# Interface changes in an antibody against a Parcubacteria response regulatory domain

The target is a response regulatory domain-containing protein from the Parcubacteria group.

Target sequence: MIPRPRVLVVDDYALIRDLIVEVLDFCDVTALPHGDEACASVQQVPFDLLIVDFPLRGNAGFELVDAVRAAGYAMPIVAISVRMETLHPQLDELKIPRGQRFVKPFTPGLSGIEGCVTTLLANRPAHVA

Starting Fv (heavy chain HC and light chain LC, each numbered sequentially): VH: EVQLVESGGGLVQPGGSLRLSCAASGFTSRNKSFNWVRQAPGKGLEWVSYISHDGSTIYYADSVKGRFTISRDNAKNSLYLQMNSLRAEDTAVYYCARLSVHSISIDEYEFRYYWGQGTLVTVSS VL: DIVMTQSPLSLPVTPGEPASISCRSSQSLDDESKMETVDWYLQKPGQSPQLLIYLVSNRLSGVPDRFSGSGSGTDFTLKISRVEAEDVGVYYCMQNVDAMTFGQGTRLEIK

Predicted starting complex, target first:
Amino acid sequence: MIPRPRVLVVDDYALIRDLIVEVLDFCDVTALPHGDEACASVQQVPFDLLIVDFPLRGNAGFELVDAVRAAGYAMPIVAISVRMETLHPQLDELKIPRGQRFVKPFTPGLSGIEGCVTTLLANRPAHVA
Amino acid sequence: EVQLVESGGGLVQPGGSLRLSCAASGFTSRNKSFNWVRQAPGKGLEWVSYISHDGSTIYYADSVKGRFTISRDNAKNSLYLQMNSLRAEDTAVYYCARLSVHSISIDEYEFRYYWGQGTLVTVSS
Amino acid sequence: DIVMTQSPLSLPVTPGEPASISCRSSQSLDDESKMETVDWYLQKPGQSPQLLIYLVSNRLSGVPDRFSGSGSGTDFTLKISRVEAEDVGVYYCMQNVDAMTFGQGTRLEIK
Repeated sequence: MIPRPRVLVVDDYALIRDLIVEVLDFCDVTALPHGDEACASVQQVPFDLLIVDFPLRGNAGFELVDAVRAAGYAMPIVAISVRMETLHPQLDELKIPRGQRFVKPFTPGLSGIEGCVTTLLANRPAHVA
Repeated sequence: EVQLVESGGGLVQPGGSLRLSCAASGFTSRNKSFNWVRQAPGKGLEWVSYISHDGSTIYYADSVKGRFTISRDNAKNSLYLQMNSLRAEDTAVYYCARLSVHSISIDEYEFRYYWGQGTLVTVSS
Repeated sequence: DIVMTQSPLSLPVTPGEPASISCRSSQSLDDESKMETVDWYLQKPGQSPQLLIYLVSNRLSGVPDRFSGSGSGTDFTLKISRVEAEDVGVYYCMQNVDAMTFGQGTRLEIK
């Protein structure tokens, strides 16, 4: 049995977590509402990709990315937000590519984020083994 | 064609217990979340509980915390609501509901909650 | 923690006339930490609720174009441009963060 890619989604909206879990049905998705749980989970589970809501409560999305990077994890990070336009400079500082940033809710469609995740997972070197 | 069928409702005395079931058919439930929503006779809709696809996130309405327990068995495509310490105000039709994402085209989607038919719980002395 | 408050709670309407139902959220849904996830449901007598409008203004496939949704922030509206007899029932607005938070319902009746 070939292991399914492991994806972590962090968003305080159950609707968003549920939409992403349903769309990424080819992945083993962990969906958490808070940054502290996500940070603990990243240290225990080898995720292939993170999807992180910004800013989460108390800038916890930024803190999560900082912690992941400081610990040396290299998995790609996809940013989601209701107001992405105001966050581009801060996400530039975190070096999250513009093509990995999506506005919530994903109207008109989910194909953009699904395609992005699919491409990132196909290119990951850590899961080739 | 997803179907949700509730069962387990009935007449019970105050302080009693009931266990509701919701059977999902039409495919695997492992990537689906579920909600219980109730409606007292002649009253509006009231959310009761939520469970995530893997059961790692569970929420309850304040009115039922400590008395009701939501659970799921993904191998059986089933959702449960254990109701303890029942009160007269718990009398309602109980619905299970789940999110469905439906892609209309490459750039368009819609979503909706699919609802079961409901099962009646009557708490009466 | 978001409360949805509907008005009116009872709405008698003459067939062919317009109807308007208001829903107000206790917190603004138009800021960085919130989404405008406002849906409108119709529950016809003896039936389970059925979705009409999702994400404020998106009409579900198969719903007549006489139904429209609008609003932002704290104030959301469902409009029926020309009420028909089949529109009788109870209308609910709903907001969904961690819970399905329903308004009290608006009972639409034919005068």

All structures and binding outcomes here are computed predictions, not laboratory measurements.

## The heavy-chain loops and the target segment around Pro108

Trial 1 makes HC Y59F and HC S100N, and the variant's affinity is estimated to be lower than that of the starting design, which remains the running best. HC Tyr59 hydrogen-bonds to target Arg17, whereas phenylalanine lacks the hydroxyl and only grazes it. HC Asn100 adds faint contacts, and neighbouring HC Leu99 leaves target Leu19. Either loss may contribute.

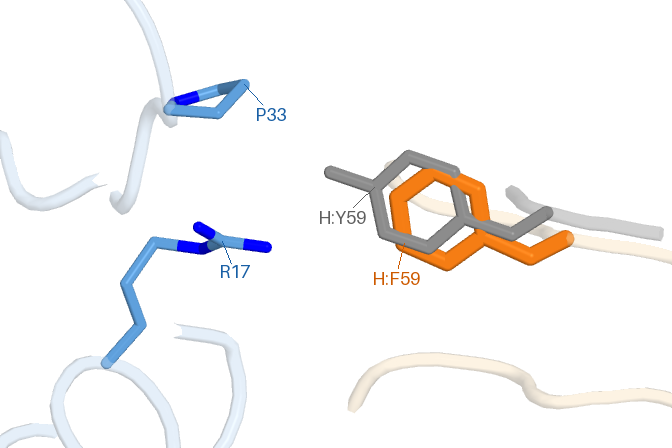
HC Y59F near target Arg17 and Pro33, with the old side chain in gray, the new one in orange and target residues in blue. Dashes in these pictures mark polar contacts in a single prediction; the text goes by what most predictions agree on, which may be fewer bonds.

Carrying HC R30F, HC S56P and HC I106L, the complex in trial 2 is predicted to be less stable than the running best. Removing HC Arg30 takes a positive charge away from target Arg4, which might be expected to help. However, none of the new residues holds a steady contact, and slight contacts with target Ala31 and Ser111 disappear. These small differences do not clearly explain the decline.

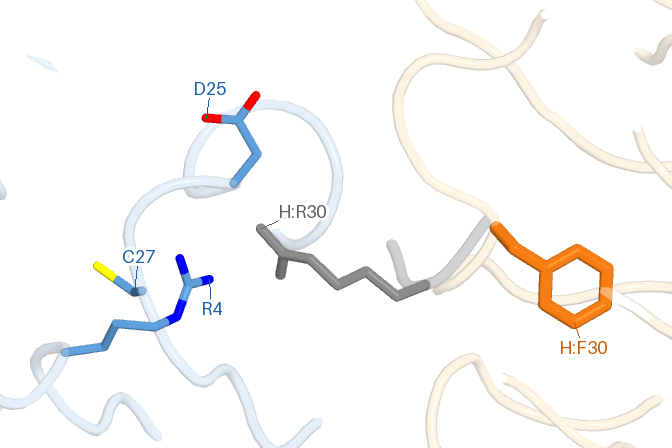
HC R30F with target Arg4, Asp25 and Cys27.

Once HC Y109F, LC S33N and LC V97R are made in trial 3, the modelled interaction is strengthened, and all three are carried forward. HC Phe109 gives up a backbone hydrogen bond to target Pro108 and contact with Gly109, but lies against Phe106 and Thr107 as well as Pro108 and Leu110. This largely nonpolar patch may suit a ring without a hydroxyl. LC Asn33 reaches target Pro55, and LC Arg97 keeps the valine's contact with target Tyr13. No single change can be credited.

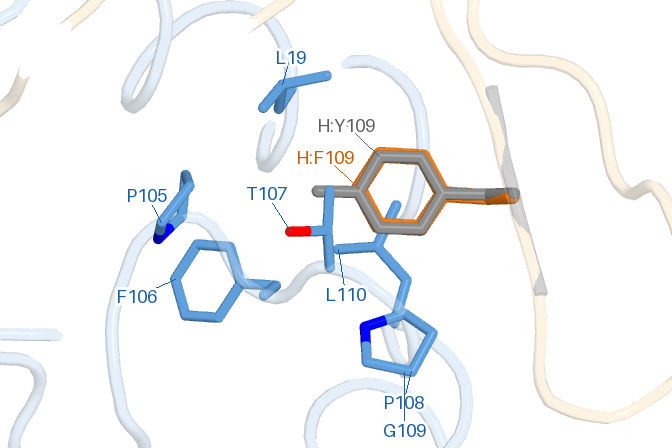
HC Y109F with target Leu19 and the segment from Pro105 to Leu110.

## The target helix around Asp18 and Glu22

Trial 4 combines HC Y50F, HC Y113I and LC N96D, and its estimated affinity is far lower than that of the running best. HC Tyr50 rests on target Ala14 and Asp18 and hydrogen-bonds to the latter; phenylalanine does neither. The other changes remove only marginal contacts, while the bond from HC Tyr59 to target Arg17 also breaks. The tyrosine hydroxyl plausibly helps seat CDR-H2 on the helix.

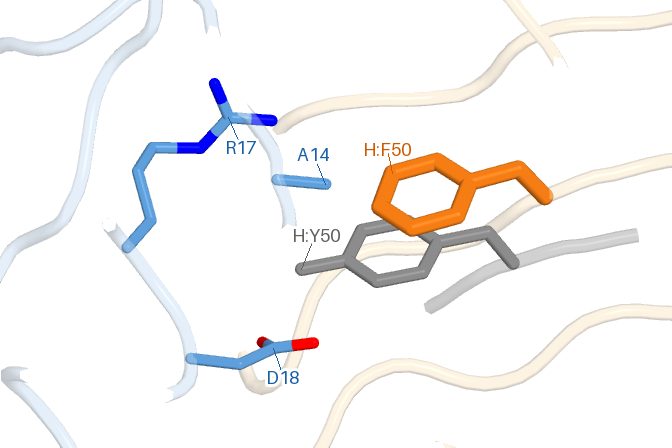
HC Y50F beside target Ala14, Arg17 and Asp18.

With HC V101Y, HC D107N and HC F109L, the computed complex in trial 5 appears less stable than the running best. HC Tyr101 adds target Val23 to its contacts but loses a backbone hydrogen bond to Glu22, and HC Asn107 drops the aspartate's bond to target Ser111. HC Leu109 retains only target Leu110, suggesting that leucine is too small to cover the patch that phenylalanine spans.

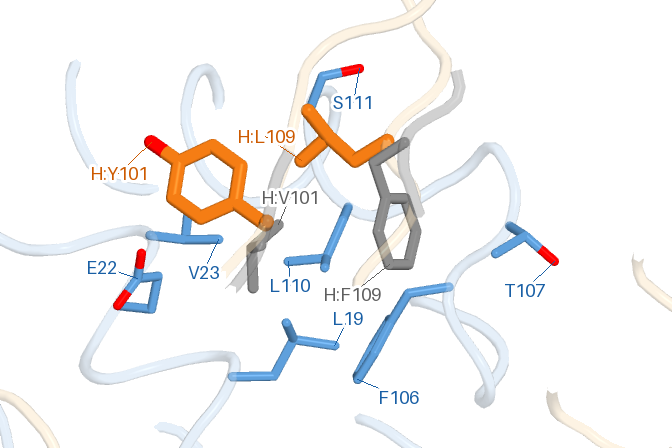
HC F109L and HC V101Y with target residues including Leu19, Glu22, Val23, Phe106 and Leu110.

After HC S33A, HC T57S and HC F109Y in trial 6, the predicted interaction is severely undermined. HC Ala33 touches target Asp18 without the serine's hydrogen bond, and HC Ser57 only skims target Arg17. HC Tyr109 leaves the Phe106–Leu110 patch of the target and just brushes Val23, while HC Leu99 loses target Leu15, Asp18 and Leu19. This loss of CDR-H3 packing is a likely contributor.

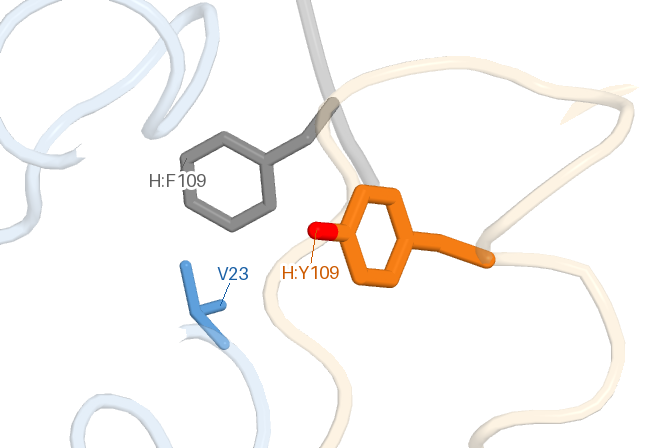
HC F109Y near target Val23, with the old binder laid onto the new pose.

Trial 7 makes HC S33A, HC T57V and HC E108G, and affinity is estimated to be higher than that of the running best, so all three are kept. Where threonine made glancing contacts, HC Val57 settles against target Leu32 and Pro33, nonpolar partners that should favor a methyl over a hydroxyl. HC Gly108 sheds only a faint contact with target Pro108. HC Ala33 again trades the hydrogen bond to target Asp18 for packing, so that trade alone is unlikely to explain trial 6.

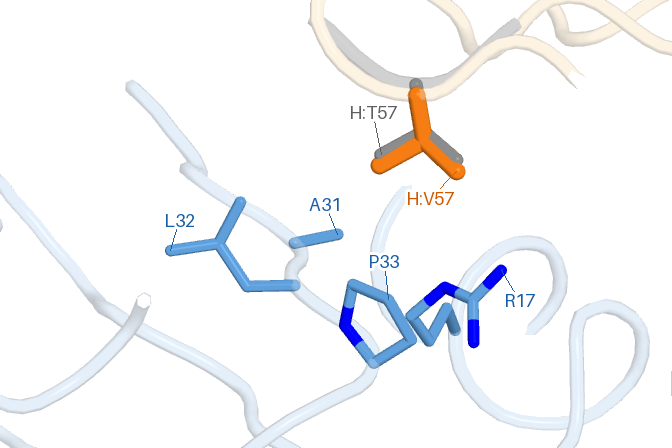
HC T57V with target Arg17, Ala31, Leu32 and Pro33.

## The light-chain loops around target Tyr13

Carrying HC S103R, LC K34H and LC M35F, the complex in trial 8 is predicted to be about as stable as the running best, which stays in place. HC Arg103, unlike serine, reaches target Leu110 and forms a salt bridge with Glu114. LC His34 leans on target Tyr13, and LC Phe35 keeps the methionine's contacts while adding target Pro105. However, a salt bridge that LC Arg97 makes with target Asp12 in the running best is lost, perhaps offsetting these gains.

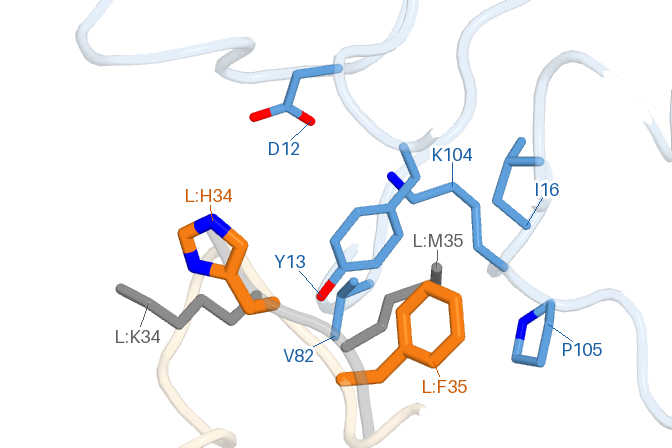
LC M35F and LC K34H with target Asp12, Tyr13, Ile16, Val82, Lys104 and Pro105.

Once LC N33Y, LC L55P and LC R97W are made in trial 9, the modelled interaction is weakened. LC Tyr33 spreads over target Pro55, Leu56 and Arg57, and LC Pro55 still meets target Pro105. LC Trp97 lies against target Arg57 but gives up the Asp12 salt bridge, the Tyr13 contact and a backbone hydrogen bond with Ala14. The binder shifts, and HC Phe111 leaves target Leu15, so the new rings may gain contacts at the expense of the original seating.

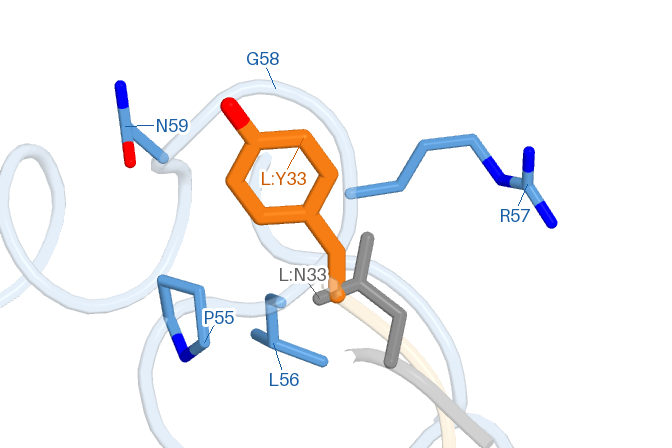
LC N33Y beside the target loop from Pro55 to Asn59.

## CDR-H2 and its neighbouring loops

Trial 10 introduces HC R30S, HC H53Q and HC V57T, and estimated affinity falls far below that of the running best. HC Gln53 reproduces the histidine's contacts with target Val21 and Val29, and HC Ser30 removes the like charge near target Arg4. HC Thr57 keeps target Pro33 but loses Leu32. That agrees with a preference for valine, although the contacts do not explain so large a drop.

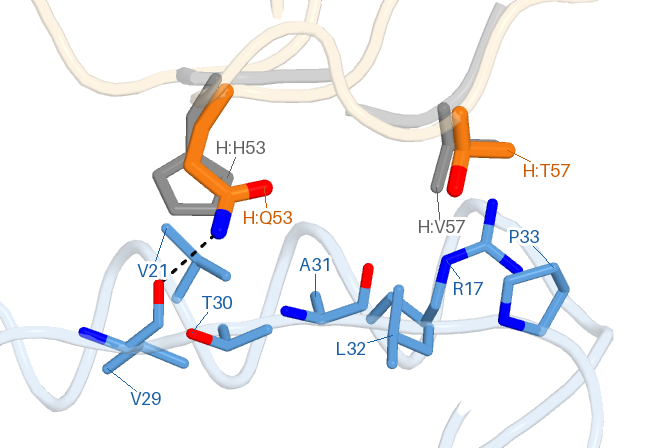
HC H53Q and HC V57T with target residues including Val21, Val29, Leu32 and Pro33.

Bearing HC Y50P, HC V101A and LC D98E, the computed complex in trial 11 appears far less stable than the running best. HC Pro50 loses all of the tyrosine's contacts with target Ala14 and Asp18. HC Ala101 keeps its backbone bond to target Glu22 but no longer reaches Leu19, and LC Glu98 stays peripheral. As in trial 4, HC Tyr59 lets go of target Arg17, suggesting that the two tyrosines work together.

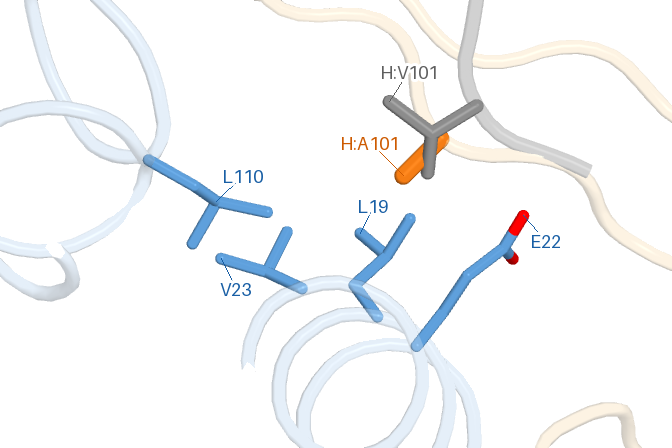
HC V101A with target Leu19, Glu22, Val23 and Leu110.

With HC S29I and HC I106G in trial 12, the predicted interaction is roughly preserved, and the running best is unchanged. Neither position holds a steady target contact before or after, which probably explains the tolerance. LC Thr37 loses its contact with target Leu15 without evident cost.

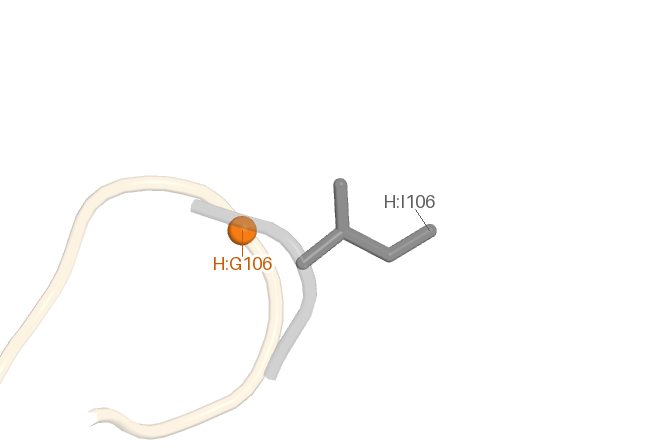
HC I106G, with no target residue close enough to be drawn.

Trial 13 makes HC H53W, HC V57I and HC F111W, and affinity is estimated to be lower than that of the running best. HC Trp53 stays on target Val21 but loses the histidine's hydrogen bond to the Val29 backbone. HC Ile57 exchanges target Leu32 for Arg17, while HC Trp111 touches target Leu19 in addition to Leu15. The added bulk apparently does not repay the contacts it displaces.

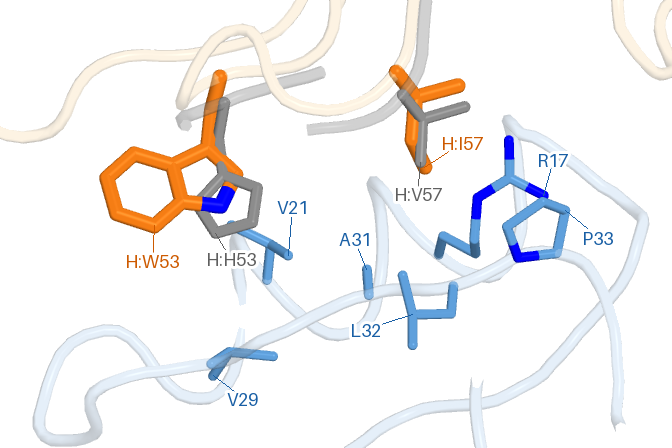
HC V57I and HC H53W with target Arg17, Val21, Val29, Ala31, Leu32 and Pro33.

## The target's acidic side chains

Carrying HC A33L, HC S100R and LC T37S, the complex in trial 14 is predicted to be much less stable than the running best. HC Leu33 loses the alanine's contact with target Asp18, possibly for lack of room. HC Arg100 only grazes target Glu22, and LC Ser37 keeps target Tyr13 but not Leu15. Target Asp12 also switches its salt bridge from LC Arg97 to LC Lys34.

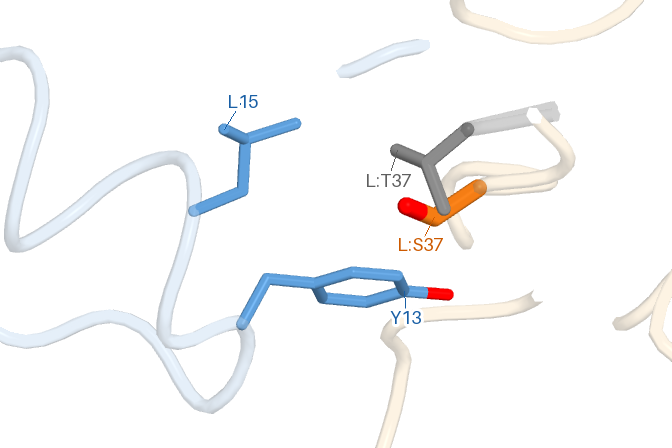
LC T37S with target Tyr13 and Leu15.

Once HC A33Y, HC V101K and LC R97Y are made in trial 15, the modelled interaction is greatly undermined. HC Tyr33 still touches target Asp18, but HC Lys101 abandons target Leu19 and Glu22 despite a charge that could complement the glutamate. LC Tyr97 loses the arginine's hold on target Asp12, Tyr13 and Ala14, and the salt bridge from HC Lys32 to target Glu22 breaks. Losses on both chains probably add up.

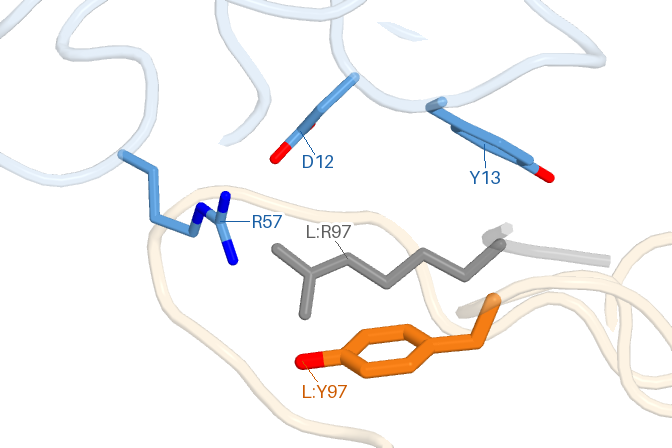
LC R97Y with target Asp12, Tyr13 and Arg57.

Trial 16 combines HC A33N, HC Y59L and LC N96D, and its estimated affinity is far lower than that of the running best. HC Asn33 gains a hydrogen bond to target Asp18, but HC Tyr50 no longer rests on target Ala14 and Asp18, perhaps through crowding. HC Leu59 cannot replace the tyrosine's bond to target Arg17. LC Asp96, also present in trial 4, brings a charge near nonpolar target Ala14 and Leu15, which may be unfavorable.

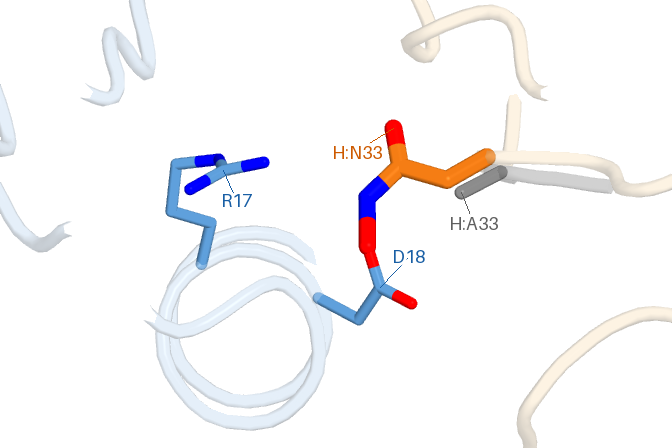
HC A33N beside target Arg17 and Asp18.

With HC S103R and LC D98S, the complex in trial 17 is predicted to be more stable than the running best, and both changes are kept. HC Arg103 again lies along target Leu110 and pairs with Glu114, while HC Asp107 gains hydrogen bonds to the backbone of target Leu110. LC Ser98 makes no steady contact, but removes an acid that sat near target Asp12. Unlike in trial 8, the LC Arg97 salt bridge survives, which may explain the different outcome, although neither change is tested alone.

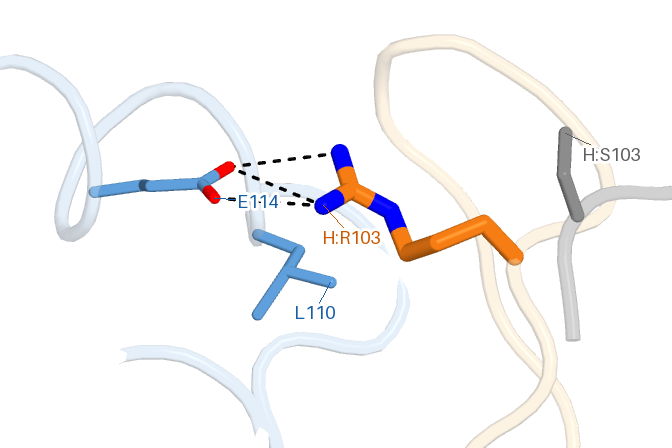
HC S103R with target Leu110 and Glu114.

## What the target wants from a binder

The trial 17 design is the overall best and is predicted to bind far better than the start, with a confidently modelled interface. It carries HC S33A, T57V, S103R, E108G and Y109F, together with LC S33N, V97R and D98S.

Final sequence: VH: EVQLVESGGGLVQPGGSLRLSCAASGFTSRNKAFNWVRQAPGKGLEWVSYISHDGSVIYYADSVKGRFTISRDNAKNSLYLQMNSLRAEDTAVYYCARLSVHRISIDGFEFRYYWGQGTLVTVSS VL: DIVMTQSPLSLPVTPGEPASISCRSSQSLDDENKMETVDWYLQKPGQSPQLLIYLVSNRLSGVPDRFSGSGSGTDFTLKISRVEAEDVGVYYCMQNRSAMTFGQGTRLEIK

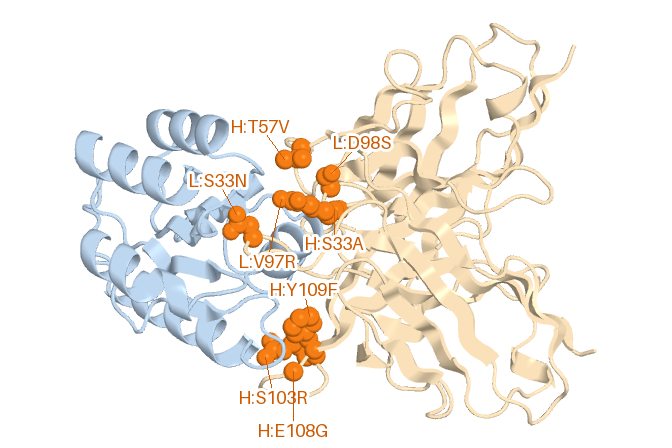
The whole final complex, with the target in pale blue, the binder in pale orange and side chains that differ from the start as orange spheres.

Along the target helix, the predictions favor polar partners for charged residues: HC Tyr50 for Asp18, HC Tyr59 for Arg17 and HC Lys32 for Glu22. Target Leu15 and Leu19 take nonpolar cover from HC Leu99, HC Val101 and HC Phe111. Beside the helix, HC His53 supplies a hydrogen bond to the backbone of target Val29, and compact, nonpolar HC Val57 meets target Leu32.

Around target Leu110, the favored arrangement is phenylalanine at HC 109, hydrogen-bonding aspartate at HC 107 and arginine at HC 103 reaching target Glu114. Around target Tyr13, it is a large nonpolar residue such as LC Met35, supported by LC Thr37, with LC Arg97 paired to target Asp12.

The predictions disfavor variants that replace HC Tyr50, HC Tyr59 or HC Val101, put residues larger than serine at HC 33, place aspartate at LC 96, or exchange LC Arg97 for an aromatic ring. Because these changes come in combinations, each preference is an inference. In general, new contacts are favored when the existing salt bridges and helix packing stay intact.